# Editing a minibinder against catechol O-methyltransferase

The target is catechol O-methyltransferase from Symbiodiniaceae: MRAFVSVVPGAKKGLEGLPEGAPAAVLELGCHAGDGTLSILSALKYRPGSTIISTEGNEEWLAAAKRVVAHASQGQDVRWIPVEEKGPDIQRLLGTLQAQGIERLDSMVFDHEEDLFLPDLQTILQQKLLRIGGTVQVDNVKRFRAPWSFSGA

The starting binder is: DDDDAPEIIAEDTENGLFVDFDFEDITPDSDPADVREILLPALQKALAHIFDGDYVVEIIELDFDLGEDPSFTIILRLKAPSEAAARR

Structure prediction before any mutation:
């Protein structure tokens, strides 16, 4: 199947600079029926011990994603952790990351709630959740409104 | 040059840069190159301003779908901290 070779090119780009074969951690917010997850699996093909955490609030889409990902990940040493949660901001996921032993992510995909894109980017920086050199792919952006920032310096 | 170009509002204030745009005004006839020339610098400026220089956040890819349901995909890379943050 070659129809989905690069729906999440940000994942592969985020792995640049990691040692060859080193495990990576990827967070996907809004996996829908799993097409982005398959792209992430492909990027992790030669990185045994890698982890993917994917959220999706729609029960039917997540059930479809579970079937597709279970089939596609056979024989690959990658831990996929589906989380049924609608549009979670990243602060709500900190406990999940800790429970999985993930201190720093190598790549993130935002395809959840457009209003959360900027708050989640701020959380990533404030909590140092993304490795220097890591990436965030933000999909389906229809609007971008940068909030006022206040410098407290 | 085209009055149908997307509305992009950028306003520099003492508290920060305000950038607003709405892709719903883009038509199927919009030229992606023209949209990119307006949007990319505004996004880079807004992102740099919002994150207050503790990090450099770089747009490494900006890809448009200008069909019937216009949207774009952004790929951001987190770069090394600013010189000030590095000295901490």
């Amino acid at each position: 199947m070659r129809a989905f070779v690069s729906v999440v090119p940000g994942a592969k780009k985020g792995l640049e600079g990691l040692p060859e074969g080193a495990p990576a951690a990827v967070l996907e917010l809004g996996c829908h029926a799993g097409d982005g997850t398959l792209s992430i699996l492909s990027a992790l093909k030669y990185r045994p011990g890698s982890t993917i955490i994917s959220t999706e609030g729609n029960e039917e889409w997540l059930a479809a994603a579970k079937r597709v990902v279970a089939h596609a990940s056979q024989g690959q040493d990658v831990r996929w952790i589906p989380v049924e949660e609608k549009g979670p901001d990243i602060q709500r996921l900190l406990g999940t990351l800790q429970a999985q032993g993930i201190e720093r992510l190598d790549s993130m995909v935002f395809d959840h709630e457009e209003d959360l894109f900027l708050p989640d980017l701020q959380t990533i920086l404030q909590q140092k959740l993304l490795r220097i050199g890591g990436t965030v792919q933000v999909d389906n952006v229809k609007r971008f409104r940068a909030p006022w920032s206040f410098s407290g310096a | 040059d085209d009055d149908d170009a997307p509305e992009i509002i950028a306003e520099d204030t003492e508290n920060g840069l305000f950038v607003d745009f709405d892709f719903e005004d883009i038509t199927p006839d919009s030229d992606p190159a023209d949209v990119r020339e307006i949007l990319l610098p505004a996004l880079q400026k807004a992102l740099a301003h919002i994150f207050d220089g503790d990090y450099v956040v770089e747009i490494i890819e900006l890809d448009f779908d200008l069909g019937e349901d216009p949207s774009f995909t952004i790929i951001l890379r987190l770069k090394a901290p600013s010189e000030a943050a590095a000295r901490r």

However plausible they seem, all structures and binding effects here are computed, not measured.

## The binder's strands and neighbouring loops

Suppose someone swaps N15S+F23W+P70G+I74W into the starting binder, our first baseline. Is that an upgrade for binding?

Result: No, a predicted downgrade. Binder W74 gains side-chain contact with target V138, but W23 loses the backbone hydrogen bond that F23 makes to target K142. The binder shifts, and its F21 no longer rests on target F144. The bulky tryptophans may be responsible, though neither is tested alone.

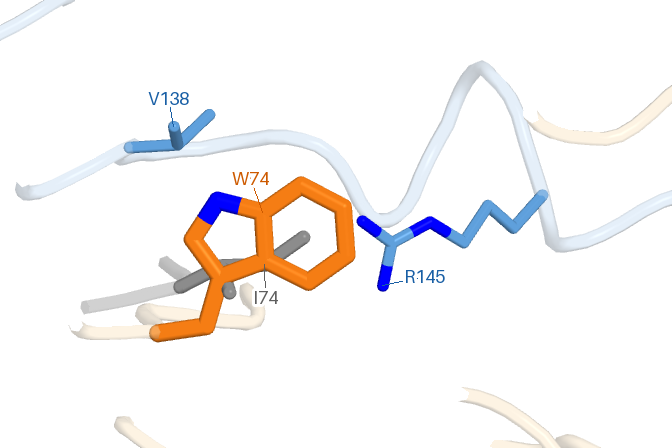
I74W beside target V138 and R145, with the old side chain gray, the new one orange and target residues blue. Throughout, dashed lines are the polar contacts of just the one model drawn; the text goes by what most predictions agree on, which may be fewer bonds.

Can you say what F18Y+K79A does to the interaction with the target?

Result: Nothing notable; the modelled interaction holds. Binder Y18 lies against target R145 as phenylalanine does, and binder position 79 only grazes target I132 either way.

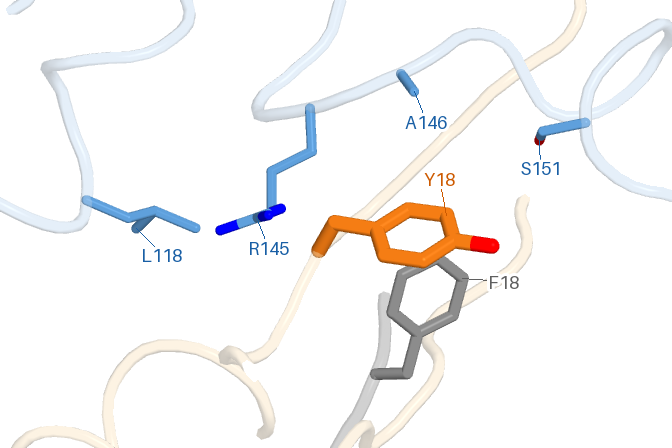
F18Y with target L118, R145, A146 and S151, the old binder overlaid on the new pose.

What is the expected affinity change for the F51Y+L78G mutant?

Result: None to speak of is predicted. Binder G78 gives up contact with target L130 and I132 but keeps its backbone hydrogen bonds to target G133 and G134, suggesting the side chain is dispensable. Binder Y51 leaves target L121, which the binder's I50 now covers.

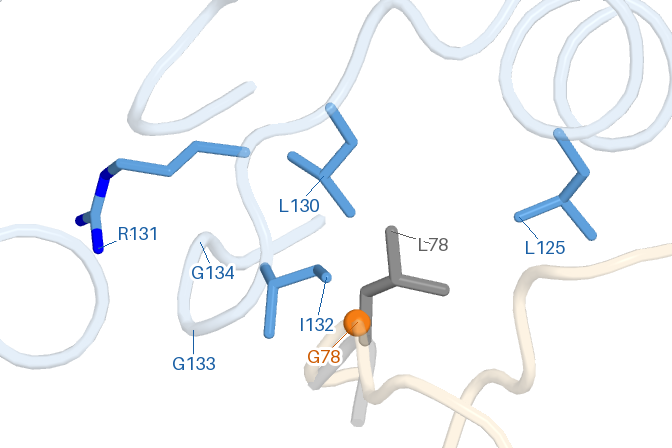
L78G with target L125, L130, R131, I132, G133 and G134.

What happens to binding when the binder carries H49Y+F51W+Y55F+F72E?

Result: Binding is predicted to deteriorate. Binder W51 trades target L121 for Q126, binder F55 loses target L125, and binder Y49 hardly reaches the target. Binder E72 stays bonded to the target's backbone but puts a charge beside its nonpolar V141, one possible cost.

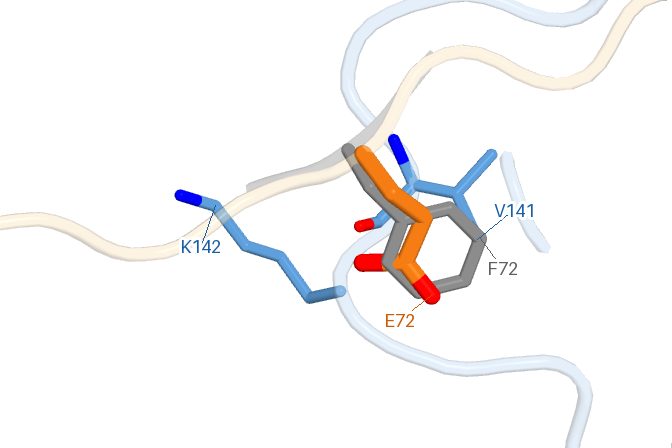
F72E with target V141 and K142.

Would you expect F23M+F51T to loosen this binder's hold?

Result: No, the predicted hold tightens, and this mutant becomes the baseline. Flexible M23 preserves the binder's backbone bond and packing with target K142. The small T51 largely withdraws from target L121 and L125, while binder I50, Y55 and I74 gain contacts with target L121, K128 and V138, respectively. Removing a ring may let other residues settle, but the credit cannot be divided between the edits.

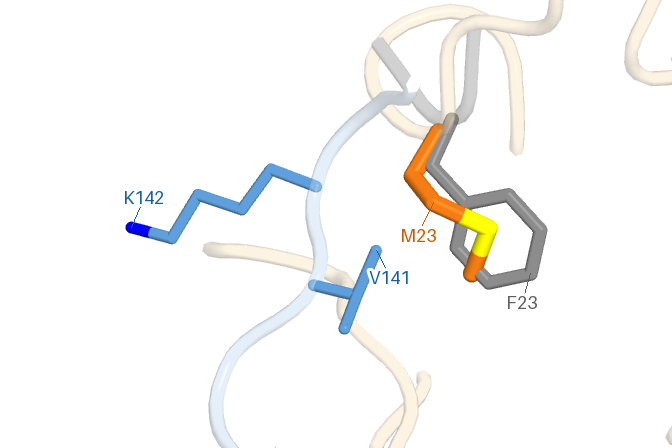
F23M with target V141 and K142.

Is the F21Q+R77Y mutant going to bind the target worse?

Result: Yes, predicted binding is worse. Binder Q21 loses the backbone bond and nonpolar contact with target F144. Binder Y77 loses arginine's salt bridge to target E16 and its hydrogen bonds to the backbone of target K13 and G133. The pose shifts, perhaps because separate strands lose their anchors together.

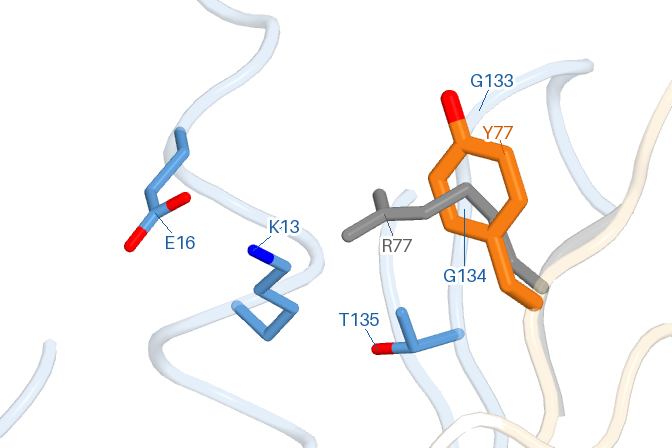
R77Y with target K13, E16, G133, G134 and T135.

Suppose someone swaps in L17V+V19P. Would that be an upgrade?

Result: No, the prediction is more of a wash. Both binder positions let go of target W148, and proline, which has no amide hydrogen, drops the backbone bond to target A146. This end of the strand pairing appears to contribute little.

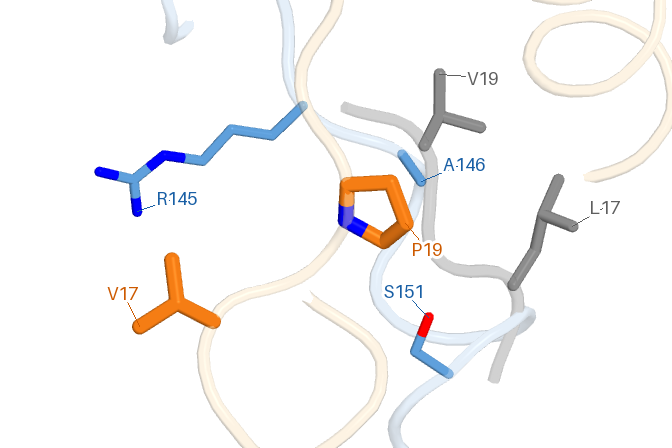
L17V+V19P with target R145, A146 and S151, the old binder overlaid on the new pose.

## The target's helices and charged side chains

What would you say L47W+I60S does to the interaction?

Result: It greatly loosens the modelled interaction. Binder L47 only brushes the target helix, whereas W47 presses on its L118, L121 and L125. The pose shifts, with binder I50 and I74 losing their packing on target L121 and V138. Binder S60 also retreats from target K13. The tryptophan may act as a wedge, so new contacts need not mean a better fit.

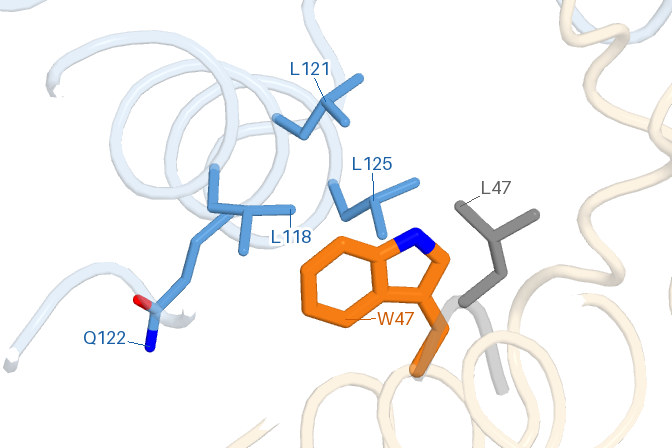
L47W with target L118, L121, Q122 and L125, the old binder overlaid on the new pose.

What affinity change do you expect for D22E+I60V?

Result: The computed affinity hardly changes. Binder E22 moves its salt bridge from target R143 to R145, and binder V60 still meets target K13. Each edit preserves the side chain's chemical character.

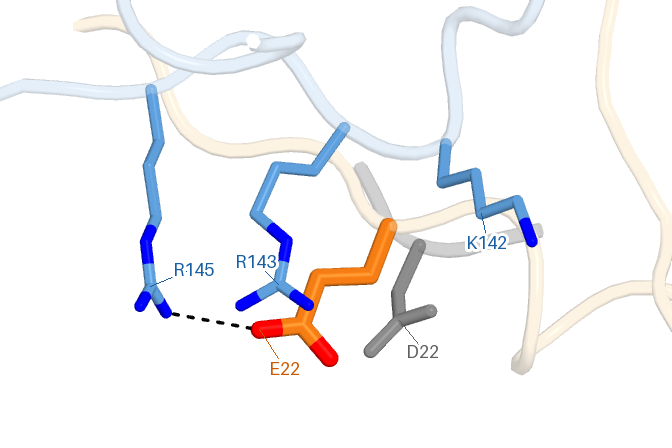
D22E with target K142, R143 and R145.

What happens to binding when the binder carries E14D+R77Q?

Result: Binding is expected to stay level. Binder position 14 has no lasting target contact either way. Binder Q77 loses the salt bridge to target E16 but still hydrogen-bonds to target G133 and rests on T135. Tyrosine here keeps neither, so these contacts may matter more than the charge.

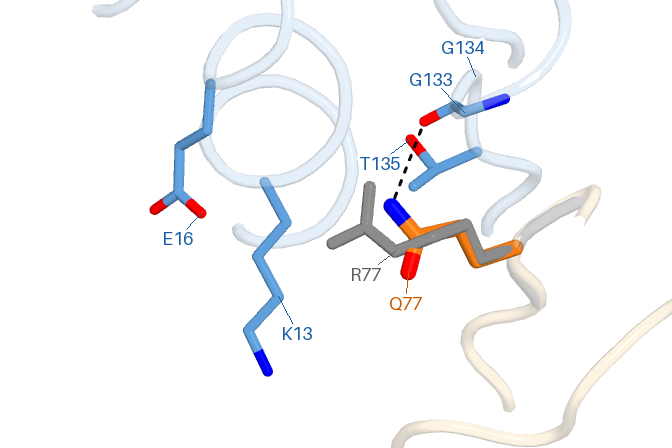
R77Q with target K13, E16, G133, G134 and T135.

Would you expect F21I+A46L+V57Y+I74V to loosen the binder's hold?

Result: No, the modelled hold tightens, and these edits join the baseline. Binder L46 lies against target L118 and F144, which alanine scarcely reaches. Binder Y57 keeps contact with target L125 and adds L121, including a hydrogen bond to its backbone. Binder I21 and V74 retain their predecessors' contacts with target F144 and V138. Better filling of the space beside the target helix is a plausible explanation, though no edit is isolated.

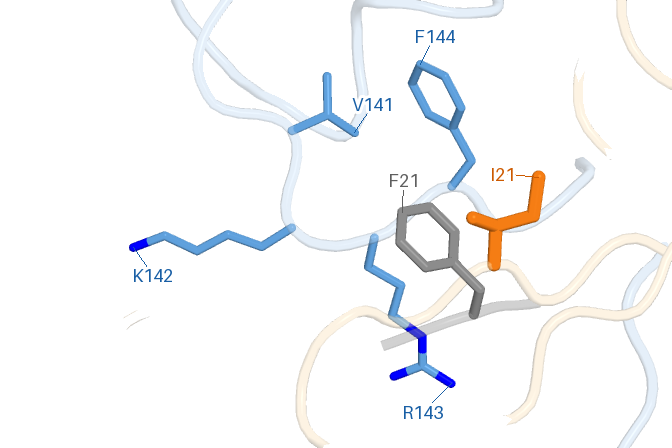
F21I with target V141, K142, R143 and F144.

Is the I50L+E61D mutant going to bind worse?

Result: No, it is predicted to bind about equally. Binder L50 stays on target L121 while exchanging Q122 for F150. The binder's shorter D61 loses the salt bridge to target K13, apparently at little cost.

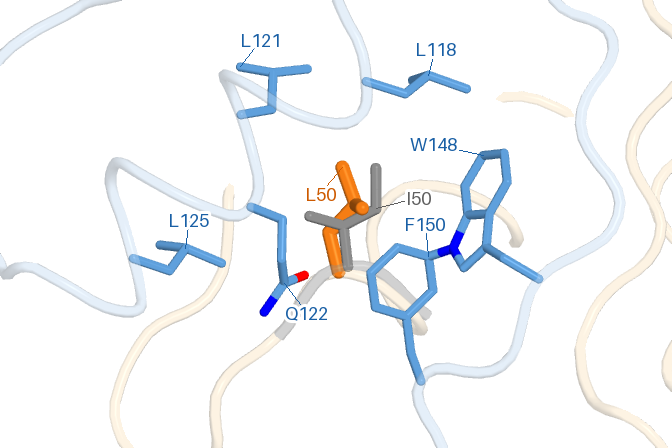
I50L with target L118, L121, Q122, L125, W148 and F150.

## The target's nonpolar patch and its rim

Suppose the binder receives V19P+P32K+D52V+Y55L. Is that an upgrade?

Result: No, another predicted wash. Binder P19 again loses the bond to target A146, and binder V52 trades a salt bridge with target K128 for contact with Q126. Binder L55 still meets target I132, while the binder's K32 makes no lasting contact.

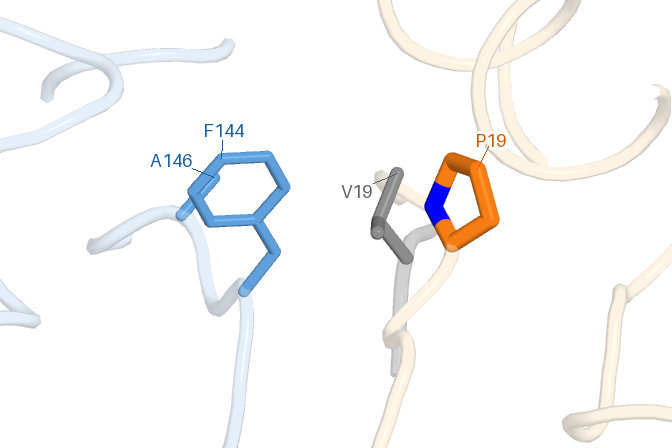
V19P with target F144 and A146.

Can you say what L46A+L78I does to the interaction?

Result: It loosens the predicted interaction. Binder A46 loses target F144 and only skims L118, while binder Y57 comes away from target L121 and L125. Binder I78 keeps its backbone bonds but trades target I132 for L125. Since an earlier mutant tolerates glycine at 78, losing L46 seems the likelier cause, although I78 could also be displacing Y57.

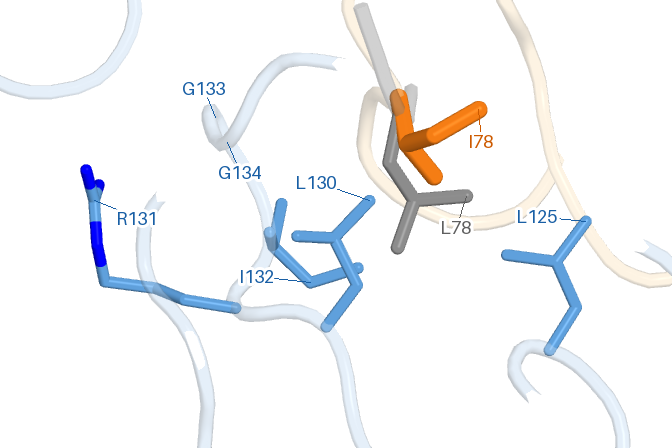
L78I with target L125, L130, R131, I132, G133 and G134.

What is the expected affinity change for N15D+L46I+L47I+I50V?

Result: Next to none is predicted. Binder I46 still spans target L118 and F144, and binder V50 keeps target L121 while losing Q122. Binder positions 15 and 47 remain marginal contacts. Similar aliphatic side chains seem interchangeable here.

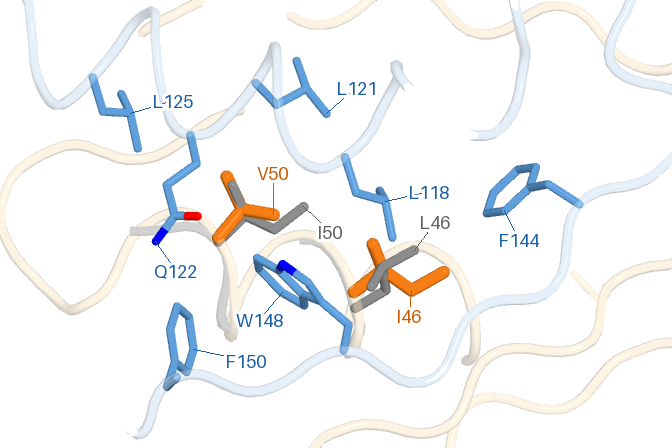
L46I+I50V with target L118, L121, Q122, L125, F144, W148 and F150.

## The whole interface

The best design carries F21I+F23M+A46L+F51T+V57Y+I74V. It is predicted to bind far better than the start, with a confidently modelled interface.

Its sequence is: DDDDAPEIIAEDTENGLFVDIDMEDITPDSDPADVREILLPALQKLLAHITDGDYVYEIIELDFDLGEDPSFTVILRLKAPSEAAARR

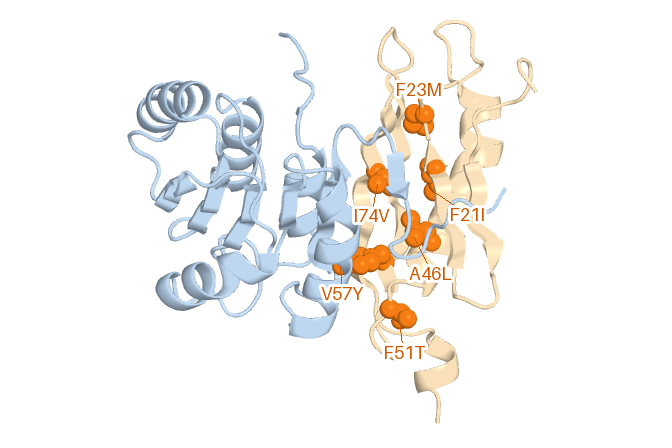
The final complex, with the target pale blue, the binder pale orange and side chains that differ from the start as orange spheres.

The predictions favor a binder that pairs backbone to backbone with the target: binder positions 72, 74, 76 and 78 along target G133 to V141, and binder 21 and 23 with target F144 and K142. The favored side chains are nonpolar, with F or I at 21, M at 23, F at 72 and I or V at 74. Binder 77 accepts R or Q, both able to hydrogen-bond to target G133.

Against target L118, L121, L125 and F144, the predictions favor L or I at binder 46, an aliphatic residue at 50 and Y at 57, alongside a small T at 51. Individual salt bridges appear expendable.

They disfavor mutants with tryptophan at binder 23, 47, 51 or 74, polar replacements at 21 or 72, tyrosine at 77, or a return to alanine at 46. Because every mutant combines edits, each of these preferences remains an inference.